Mutations at the interface of a minibinder for a lysozyme-like protein

The target is lysozyme 2-like from Amphiura filiformis, and the sequence shown may be one domain of it.

Target sequence: MYLRQGLVLVILWCALLGESCKTHHPPHPPHPPHPPHPPHPPRPTQTQPPPCQEDTITSQCLECICHEESLCDATLAECDSDKCGLYQITEAYWEAGGSQGADWETCAQDKTCAENTIKSYMDLYDTCDLLGHTPTCEDWARIHEGGPDGQDSGDADRFWGLVDRCLNN

Starting binder sequence: KDYAADVAMIRAILKKYRALLKKAKKELKRAKKAGSKAVPAVQKEVKRLQKEIADLEKLLKYLKRRLRAQQQ

Here is the predicted structure of the unmutated complex.
């Protein structure tokens, strides 16, 4: 019953409209089966270049920061209510760096304590997120001068220029 | 990285500096009213504290962003 009605309706539709049930384009050949995909290669993480790394500021970079802040000369390194010592760090910088040593002024005027403070301060930053690459001395110098805004700071641009000159001497 | 610990540390430092700024602003108001020779020095201290707070607030904003990203 239903097969007969369905077939009749299709035939009558073509006959009543006077249209050809053929299309005006040739029949398409069947597409060949596309070849099987090759096996997926192993995940690229096994063979990819190493990702951005959380490197520590180098001694050479620290020496040039020291030089540009104070000539790295304890007799020239000023300590006032704003900045103190060979690296000219603020009290808040020292506190963010873990409040090392006896106090800000004592620590900032001791080269080893100030350098450890700088390293601890720098450890607050995820350099891969902040920078998009493994940090260089440029990046560290900019963070030292401008904190999280060091990539977009005119003061950090100027300070990096000084440190860069030191690195090339 | 323990961003939650770093956020807590920077919040504690900020609380200290905000209290110091409030105290320094009161001292500046009293010094101005008294015509004190200390006004320029107290103004310099207020400005220093404002800069320290601004720098700490930028750092805190960054660390909070990283903490939120780590929790996702």
């Amino acid at each position: 019953m239903y097969l007969r009605q369905g077939l009749v309706l299709v035939i009558l539709w073509c006959a009543l409209l006077g249209e050809s049930c053929k299309t005006h384009h040739p029949p398409h050949p069947p597409h060949p089966p596309h070849p099987p995909h090759p096996p997926h290669p192993p995940r690229p993480t096994q063979t990819q270049p190493p990702p951005c790394q959380e490197d520590t500021i180098t001694s050479q970079c620290l020496e040039c920061i020291c030089h540009e802040e104070s000539l790295c000369d304890a007799t020239l390194a000023e300590c006032d209510s704003d900045k103190c010592g060979l690296y000219q760090i603020t009290e808040a910088y020292w506190e963010a760096g873990g409040s090392q040593g006896a106090d800000w002024e004592t620590c900032a005027q001791d080269k080893t304590c100030a350098e450890n403070t700088i390293k601890s301060y720098m450890d607050l930053y995820d350099t891969c997120d902040l920078l998009g690459h493994t940090p260089t001395c440029e990046d560290w110098a900019r963070i030292h001068e401008g904190g999280p805004d060091g990539q977009d700071s005119g003061d950090a641009d100027r300070f990096w220029g000084l440190v860069d000159r030191c690195l090339n001497n | 990285k323990d961003y939650a610990a770093d956020v807590a540390m920077i919040r504690a430092i900020l609380k200290k500096y905000r209290a110091l700024l409030k105290k320094a602003k009161k001292e500046l108001k009293r010094a101005k009213k008294a015509g004190s020779k200390a006004v320029p020095a107290v103004q310099k201290e207020v400005k220093r504290l404002q800069k320290e707070i601004a720098d700490l607030e930028k750092l805190l904003k960054y660390l909070k962003r990283r903490l939120r990203a780590q929790q996702q």

Nobody has measured binding here; the structures and the outcomes alike are computed by a structure prediction model.

The starting design is the first current lead, and the opening round evaluates K16F. This binder is predicted to bind far more weakly than the current lead, which stays unchanged. Lys16 sits in the binder's helix 1, where it forms salt bridges with the target's Glu91 and Glu95 and lies against Glu95. Phenylalanine is large enough to fill space but carries no charge, so it cannot replace those salt bridges. That loss is the likely reason for the drop, although the model gives no reliable bound arrangement for the variant, and Phe16's own contacts cannot be read.

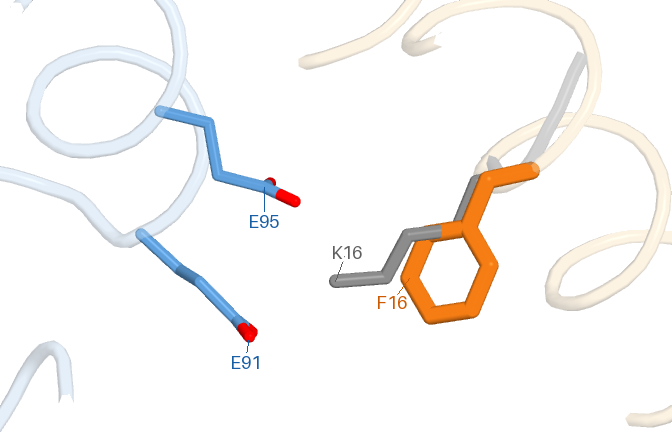
Close-up of K16F laid onto the earlier design's pose, with the old side chain in gray, the new one in orange and the target's Glu91 and Glu95 in blue. Here and below, any dashes link polar atoms that lie close in one sampled model; the discussion ignores those that don't recur across predictions.

If you make K1R, I10E and L59D together in this binder, predicted binding to the target goes down by a large margin, and none of the three is kept. Lys1, in the loop at the start of the binder, hydrogen-bonds to the backbone of the target's Asp123 and Tyr125 and rests on Tyr125 and Asp126. Ile10 in helix 1 covers Ala96, and Leu59 in helix 2 covers Tyr125. K1R keeps the positive charge, whereas the other two mutations put acids where greasy side chains had been. Those acids probably suit the nonpolar contacts poorly, but the round cannot divide the blame among the three.

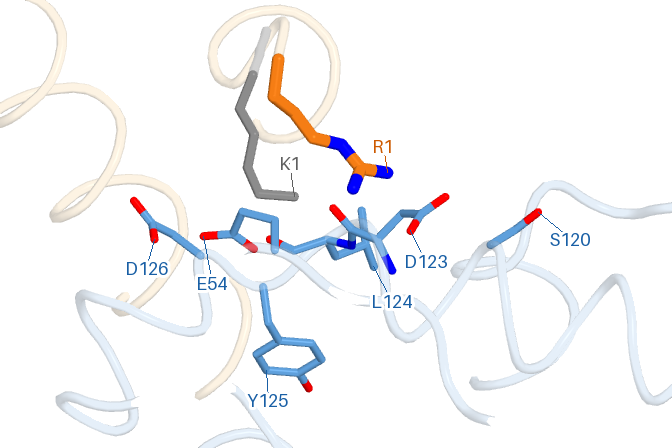
Close-up of K1R laid onto the earlier design's pose, with the target's Asp123, Tyr125 and Asp126 among the residues drawn.

For the Y17F variant, we'd expect binding to be stronger than the current lead's, so Phe17 is carried forward. Tyr17, in helix 1, hydrogen-bonds to the target's Glu91 and Glu95 and to the backbone of Ala92, while its ring packs against Ala92 and Glu95. Phe17 gives up every one of those hydrogen bonds and keeps a ring against Glu91 and Ala92. Nearby, the binder's Arg48 gains a salt bridge with Glu91, while Arg65 loses its salt bridge with Asp129. A plausible reading is that a purely nonpolar ring suits this spot, with the new salt bridge offsetting part of what is lost. The contacts alone would not have settled the matter.

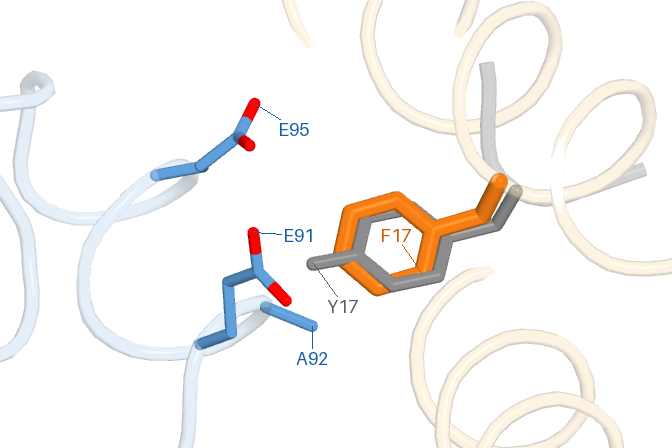
Close-up of Y17F with the target's Glu91, Ala92 and Glu95.

K1N, M9N and R66H are evaluated together for their effect on binding to the target, and the predicted call is strongly unfavorable. The current lead keeps Lys1, Met9 and Arg66. Lys1 reaches the backbone of Asp123 and Tyr125, Met9 in helix 1 covers the target's Ala96, and Arg66 in helix 2 forms salt bridges with Asp126 and Asp129. Asparagine at position 1 has no charge, asparagine at position 9 is polar where a greasy side chain sat, and histidine is a weaker base than arginine. Each change could plausibly cost something, but only their combined effect is visible.

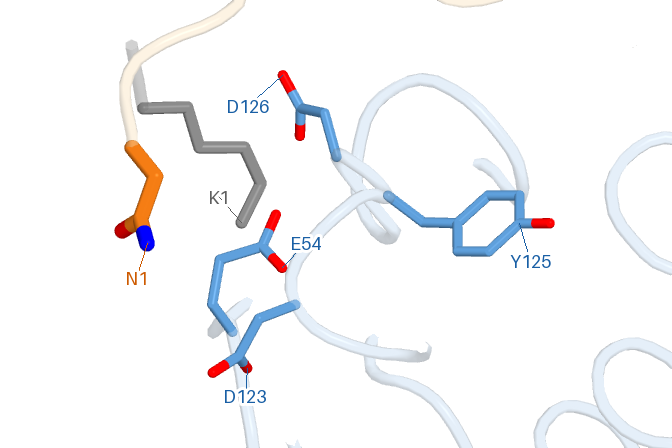
Close-up of K1N laid onto the earlier design's pose, with the target's Asp123, Tyr125 and Asp126 among the residues drawn.

Probably, G35A, K44H and L59I together leave the binder holding the target more tightly, and all three join the current lead. Residue 35 lies in the loop between the helices and has no steady contact with the target before or after. In helix 2, Lys44 only grazes the target's Ser81, while His44 hydrogen-bonds to Asp82 and packs against it. Leu59 lies on Leu124 and Tyr125; Ile59 shifts to Tyr121 and Pro148. The new contacts at positions 44 and 59 may both contribute, but the gain belongs to the set, since no mutation is tested alone.

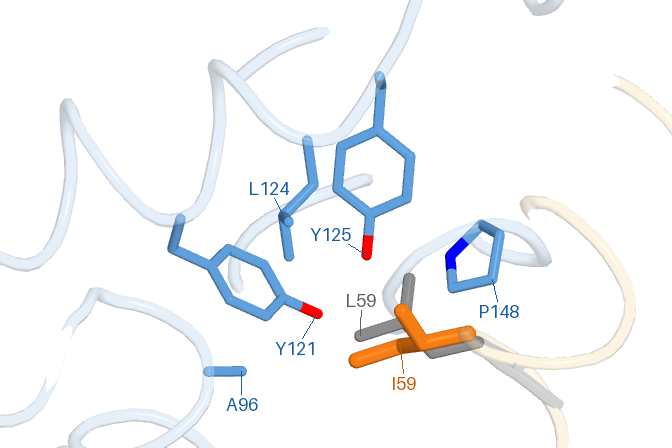
Close-up of L59I with the target's Tyr121, Leu124, Tyr125 and Pro148 among the residues drawn.

Let's talk about D6W, E52N and L63E. Together they are predicted to hurt binding to the target badly, and the current lead stands. Asp6 in helix 1 lies against Leu124, and Leu63 in helix 2 makes only slight contact with the same residue. Glu52, also in helix 2, hydrogen-bonds to Thr90 and to the backbone of Ala92, even though it sits close to Glu91, which has the same charge. The variant has no dependable predicted pose. A bulky tryptophan, a neutral amide and a new acid arrive at once, so the cause stays open.

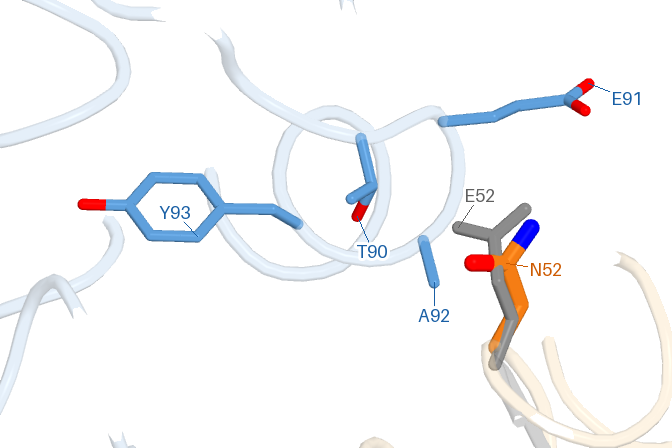
Close-up of E52N laid onto the earlier design's pose, with the target's Thr90, Glu91, Ala92 and Tyr93.

The next mutation evaluated is K25Q. This binder is predicted to bind about as strongly as the current lead, which is left as it is. Lys25 is in helix 1 but has no steady contact with the target, and neither does Gln25. The swap removes a positive charge, yet the charge has no partner on the target here, which probably explains why so little changes.

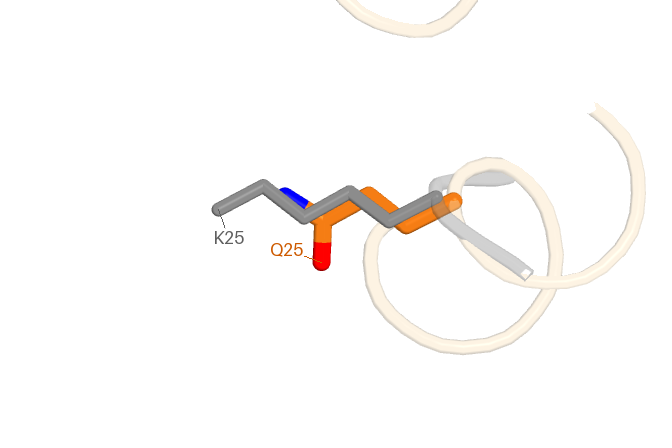
Close-up of K25Q, with no target residue close enough to be drawn.

If you make R66L in this binder, predicted binding to the target goes down steeply, and Arg66 stays. Arg66 forms salt bridges with the target's Asp126 and Asp129 and packs along Asp129. Leucine is nonpolar and cannot pair with either acid, which is the likely cause of the fall. Because this mutation is made alone, the effect belongs to position 66, even though the model offers no trustworthy pose to show what Leu66 does instead.

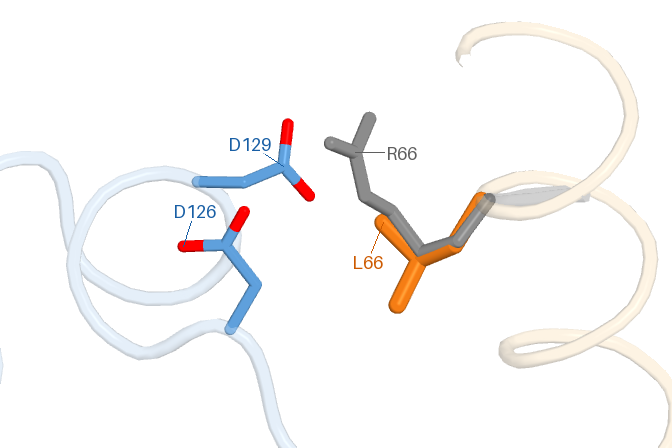
Close-up of R66L laid onto the earlier design's pose, with the target's Asp126 and Asp129.

For the variant carrying F17V, L56Q and K58E, we'd expect binding to be far weaker than the current lead's, and the three are dropped. Phe17 packs on Glu91, Ala92 and Glu95; Leu56 in helix 2 also covers Ala92; Lys58 in helix 2 forms a salt bridge with Asp149. Valine offers less surface than phenylalanine, glutamine is polar where leucine is greasy, and glutamate would face Asp149 with a matching negative charge. All three changes look unhelpful on paper, but the prediction does not rank them.

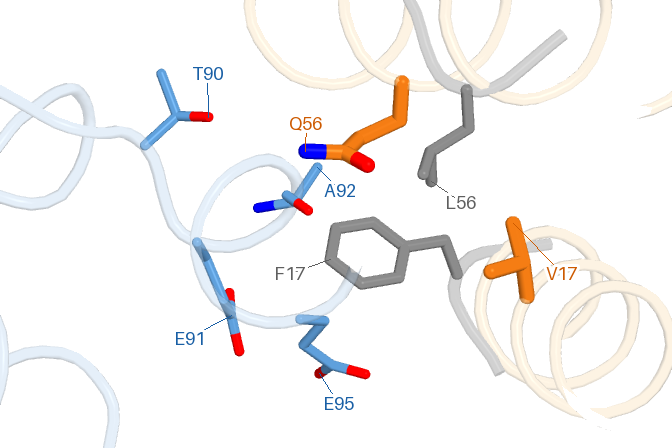
Close-up of F17V and L56Q laid onto the earlier design's pose, with the target's Thr90, Glu91, Ala92 and Glu95.

I59V is evaluated for its effect on binding to the target, and the predicted call is neutral, so the current lead keeps Ile59. Ile59 packs on Tyr121 and Pro148. Val59, one carbon smaller, makes only light contact with those two and with Leu124 and Tyr125, and Lys58 loses its salt bridge with Asp149. On contacts alone one might expect a penalty, and the model does not show why there is none. Both side chains are nonpolar and branched, and that similarity may be enough.

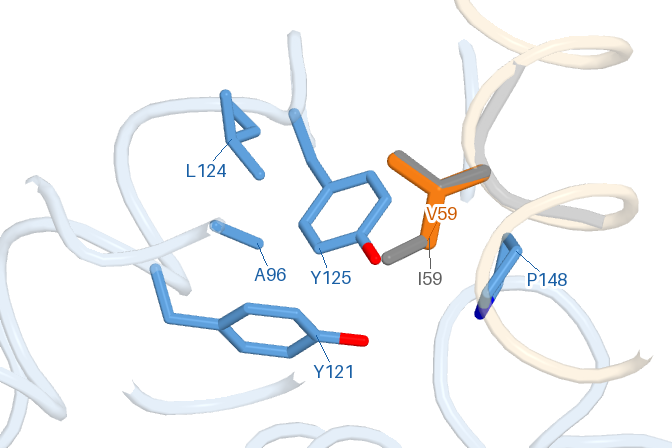
Close-up of I59V with the target's Tyr121, Leu124, Tyr125 and Pro148 among the residues drawn.

Probably, Y3T, E52D and R66L together leave the binder holding the target far less tightly, and the current lead is unchanged. Tyr3 in helix 1 hydrogen-bonds to Asp126, Glu52 hydrogen-bonds to Thr90 and the backbone of Ala92, and Arg66 pairs with Asp126 and Asp129. R66L alone already gives a large predicted loss, so it could account for much of this one. What the shorter side chains at positions 3 and 52 add cannot be told.

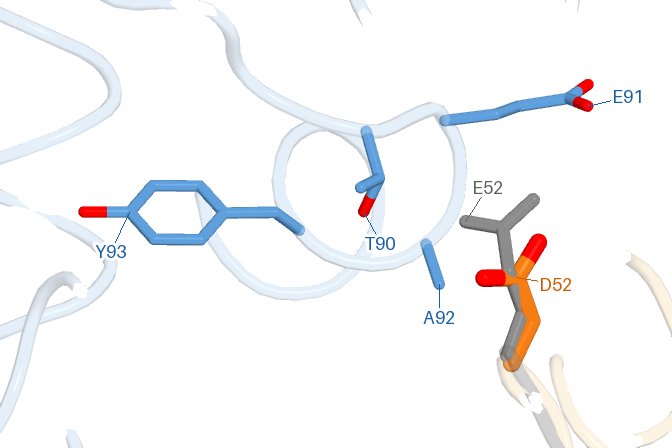
Close-up of E52D laid onto the earlier design's pose, with the target's Thr90, Glu91, Ala92 and Tyr93.

Let's talk about K1Y, H44N and R66K. As a set they are predicted to hurt binding to the target severely, and none is carried forward. Lys1 holds the backbone of Asp123 and Tyr125, His44 hydrogen-bonds to Asp82 and packs on it, and Arg66 bridges to Asp126 and Asp129. K1Y removes a positive charge from an acidic neighborhood, which may matter. R66K keeps its charge, so charge alone would not make that mutation an obvious culprit. The combination leaves the question unresolved.

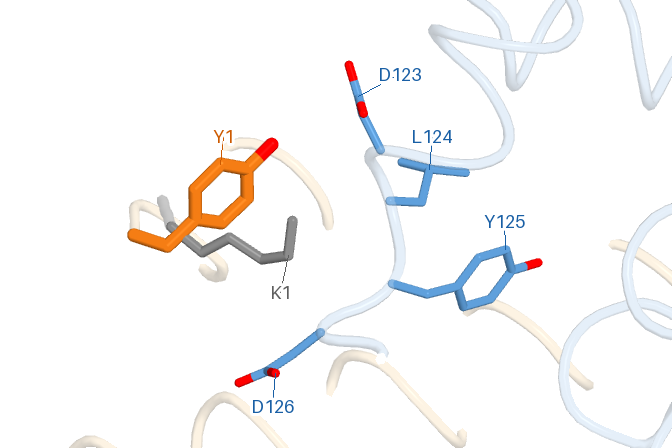
Close-up of K1Y laid onto the earlier design's pose, with the target's Asp123, Leu124, Tyr125 and Asp126.

Next, K1E, I10Y and Y62F are evaluated together. This binder is predicted to bind much more weakly than the current lead, which remains in place. Lys1 lies among Asp123, Tyr125 and Asp126; Ile10 covers Ala96; Tyr62 in helix 2 packs on Tyr125, Leu130 and Pro148 and hydrogen-bonds to the backbone of Asp126. K1E reverses a charge beside target acids, so repulsion is a reasonable suspicion. Y62F also removes the hydroxyl group, and I10Y adds bulk, so the suspicion remains unproven.

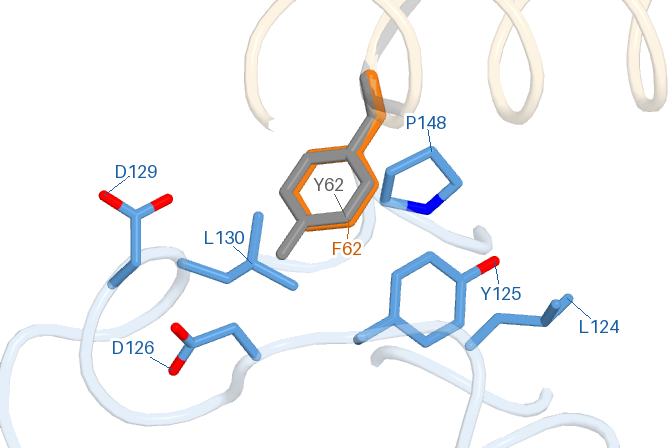
Close-up of Y62F laid onto the earlier design's pose, with the target's Tyr125, Asp126, Leu130 and Pro148 among the residues drawn.

If you make Y3H, E52H and L56T in this binder, predicted binding to the target goes down sharply, and the current lead keeps its original residues. Tyr3 hydrogen-bonds to Asp126, Glu52 to Thr90 and the backbone of Ala92, and Leu56 packs on Ala92. L56T trades a greasy side chain for a smaller, more polar one, which probably suits Ala92 less well. E52H takes away a negative charge near Glu91, yet the set still fares poorly. No single mutation can be held responsible.

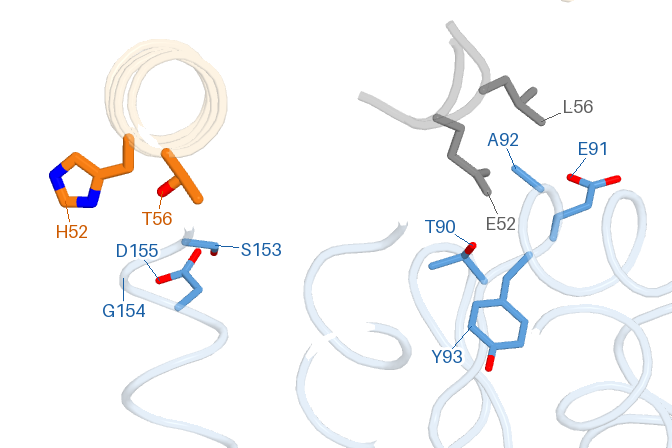
Close-up of E52H and L56T laid onto the earlier design's pose, with the target's Thr90, Glu91 and Ala92 among the residues drawn.

For the variant with I13V, F17W and L63A, we'd expect binding to be weaker than the current lead's, and the mutations are not kept. Val13 in helix 1 still packs on Glu95, as Ile13 does. Trp17 stays against Glu91 and Ala92 and adds a hydrogen bond to Glu95, while Ala63 loses the slight touch on Leu124. Farther off, Lys1 exchanges its backbone hydrogen bonds and its packing on Tyr125 for a salt bridge with Asp123. The larger tryptophan may fit less comfortably than phenylalanine, but the joint test cannot confirm it.

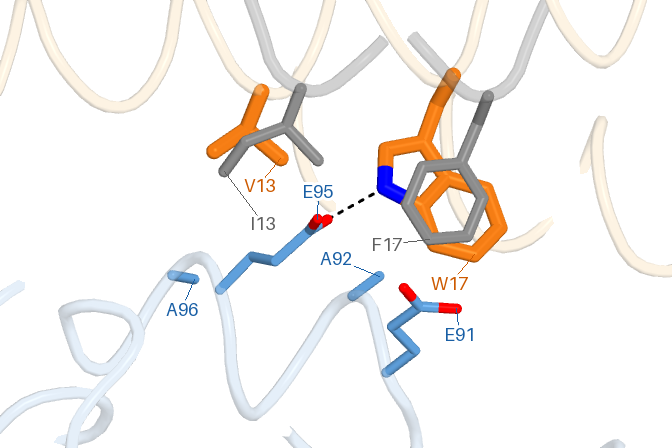
Close-up of I13V and F17W with the target's Glu91, Ala92, Glu95 and Ala96.

E52W, K58N and Y62F are evaluated together for their effect on binding to the target, and the predicted call is unfavorable; the current lead holds. Trp52 packs broadly, on Asp82, Thr90, Glu91 and Ala92, but loses the hydrogen bonds of Glu52. Asn58 hydrogen-bonds to Asp149 in place of a salt bridge. Phe62 still packs on Tyr125 and Leu130 but no longer reaches Pro148 or the backbone of Asp126. The lost polar contacts probably outweigh the added packing, though their separate shares are unknown.

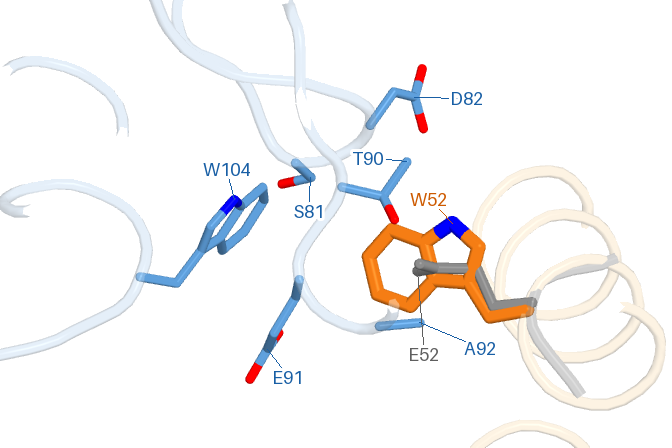
Close-up of E52W with the old binder laid onto the new pose and the target's Asp82, Thr90, Glu91 and Ala92 among the residues drawn.

Probably, R66H leaves the binder holding the target less tightly, so Arg66 stays. His66 still packs on Asp129, but both salt bridges, to Asp126 and Asp129, are gone. Histidine is often uncharged near neutral pH, which likely makes it a poor stand-in for arginine beside two acids. This mutation is made alone, so the loss can be assigned to it.

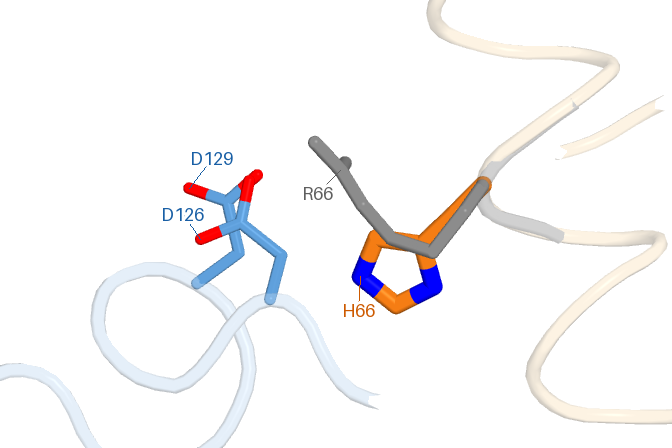
Close-up of R66H with the target's Asp126 and Asp129.

Let's talk about R48H. It is predicted to leave binding to the target about the same, and the current lead keeps Arg48. Arg48, in helix 2, packs on Ser81 and forms a salt bridge with Glu91. His48 gives those up and packs on Asp82 instead, while Glu52 now packs on Thr90 and is no longer close to Glu91. These gains and losses may roughly cancel.

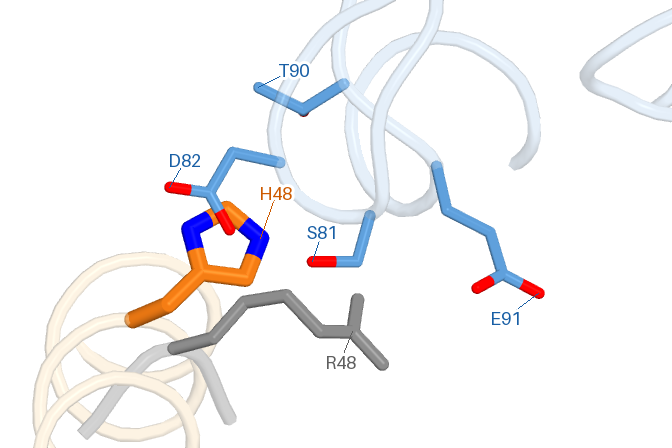
Close-up of R48H with the target's Ser81, Asp82, Thr90 and Glu91.

The overall best is therefore the lead that carries Y17F, G35A, K44H and L59I, and it is predicted to bind far more strongly than the starting design.

Final binder sequence: KDYAADVAMIRAILKKFRALLKKAKKELKRAKKAASKAVPAVQHEVKRLQKEIADLEKILKYLKRRLRAQQQ

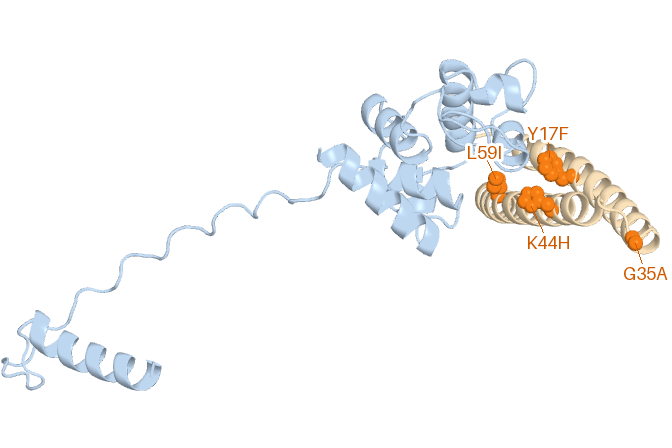
The whole final complex, with the target in pale blue, the binder in pale orange and the side chains that differ from the start as orange spheres.

Taken together, the predictions favor a binder that meets this target's acidic surface with positive charge and its small nonpolar patches with greasy side chains. The clearest position is 66, which wants arginine facing Asp126 and Asp129: leucine alone costs a great deal and histidine alone costs less, while lysine is seen only in a failing group. Position 16 wants lysine near Glu91 and Glu95, not phenylalanine. Position 17 favors phenylalanine over tyrosine against Glu91 and Ala92; valine and tryptophan appear only in losing groups. Position 59 accepts isoleucine or valine about equally, and aspartate there belongs to a group that fails. Histidine at position 44, near Asp82, arrives in a winning group, so its own share is uncertain. Position 48 tolerates arginine or histidine, and position 25, away from the target, tolerates lysine or glutamine.

Other advice is more tentative, because the mutations behind it are tested only in groups. It seems prudent to keep Lys1 near Asp123 and Tyr125, Tyr3 and Tyr62 near Asp126, Glu52 beside Thr90 and Ala92, and Lys58 opposite Asp149, and to keep positions 9, 10 and 56 nonpolar against Ala92 and Ala96. What to avoid is taking positive charge away from the target's acids at positions 16 and 66, and, with less certainty, placing acids at positions 1 or 58 or polar groups on the nonpolar patches. Counting contacts is not enough: Y17F loses hydrogen bonds and is still predicted to improve binding.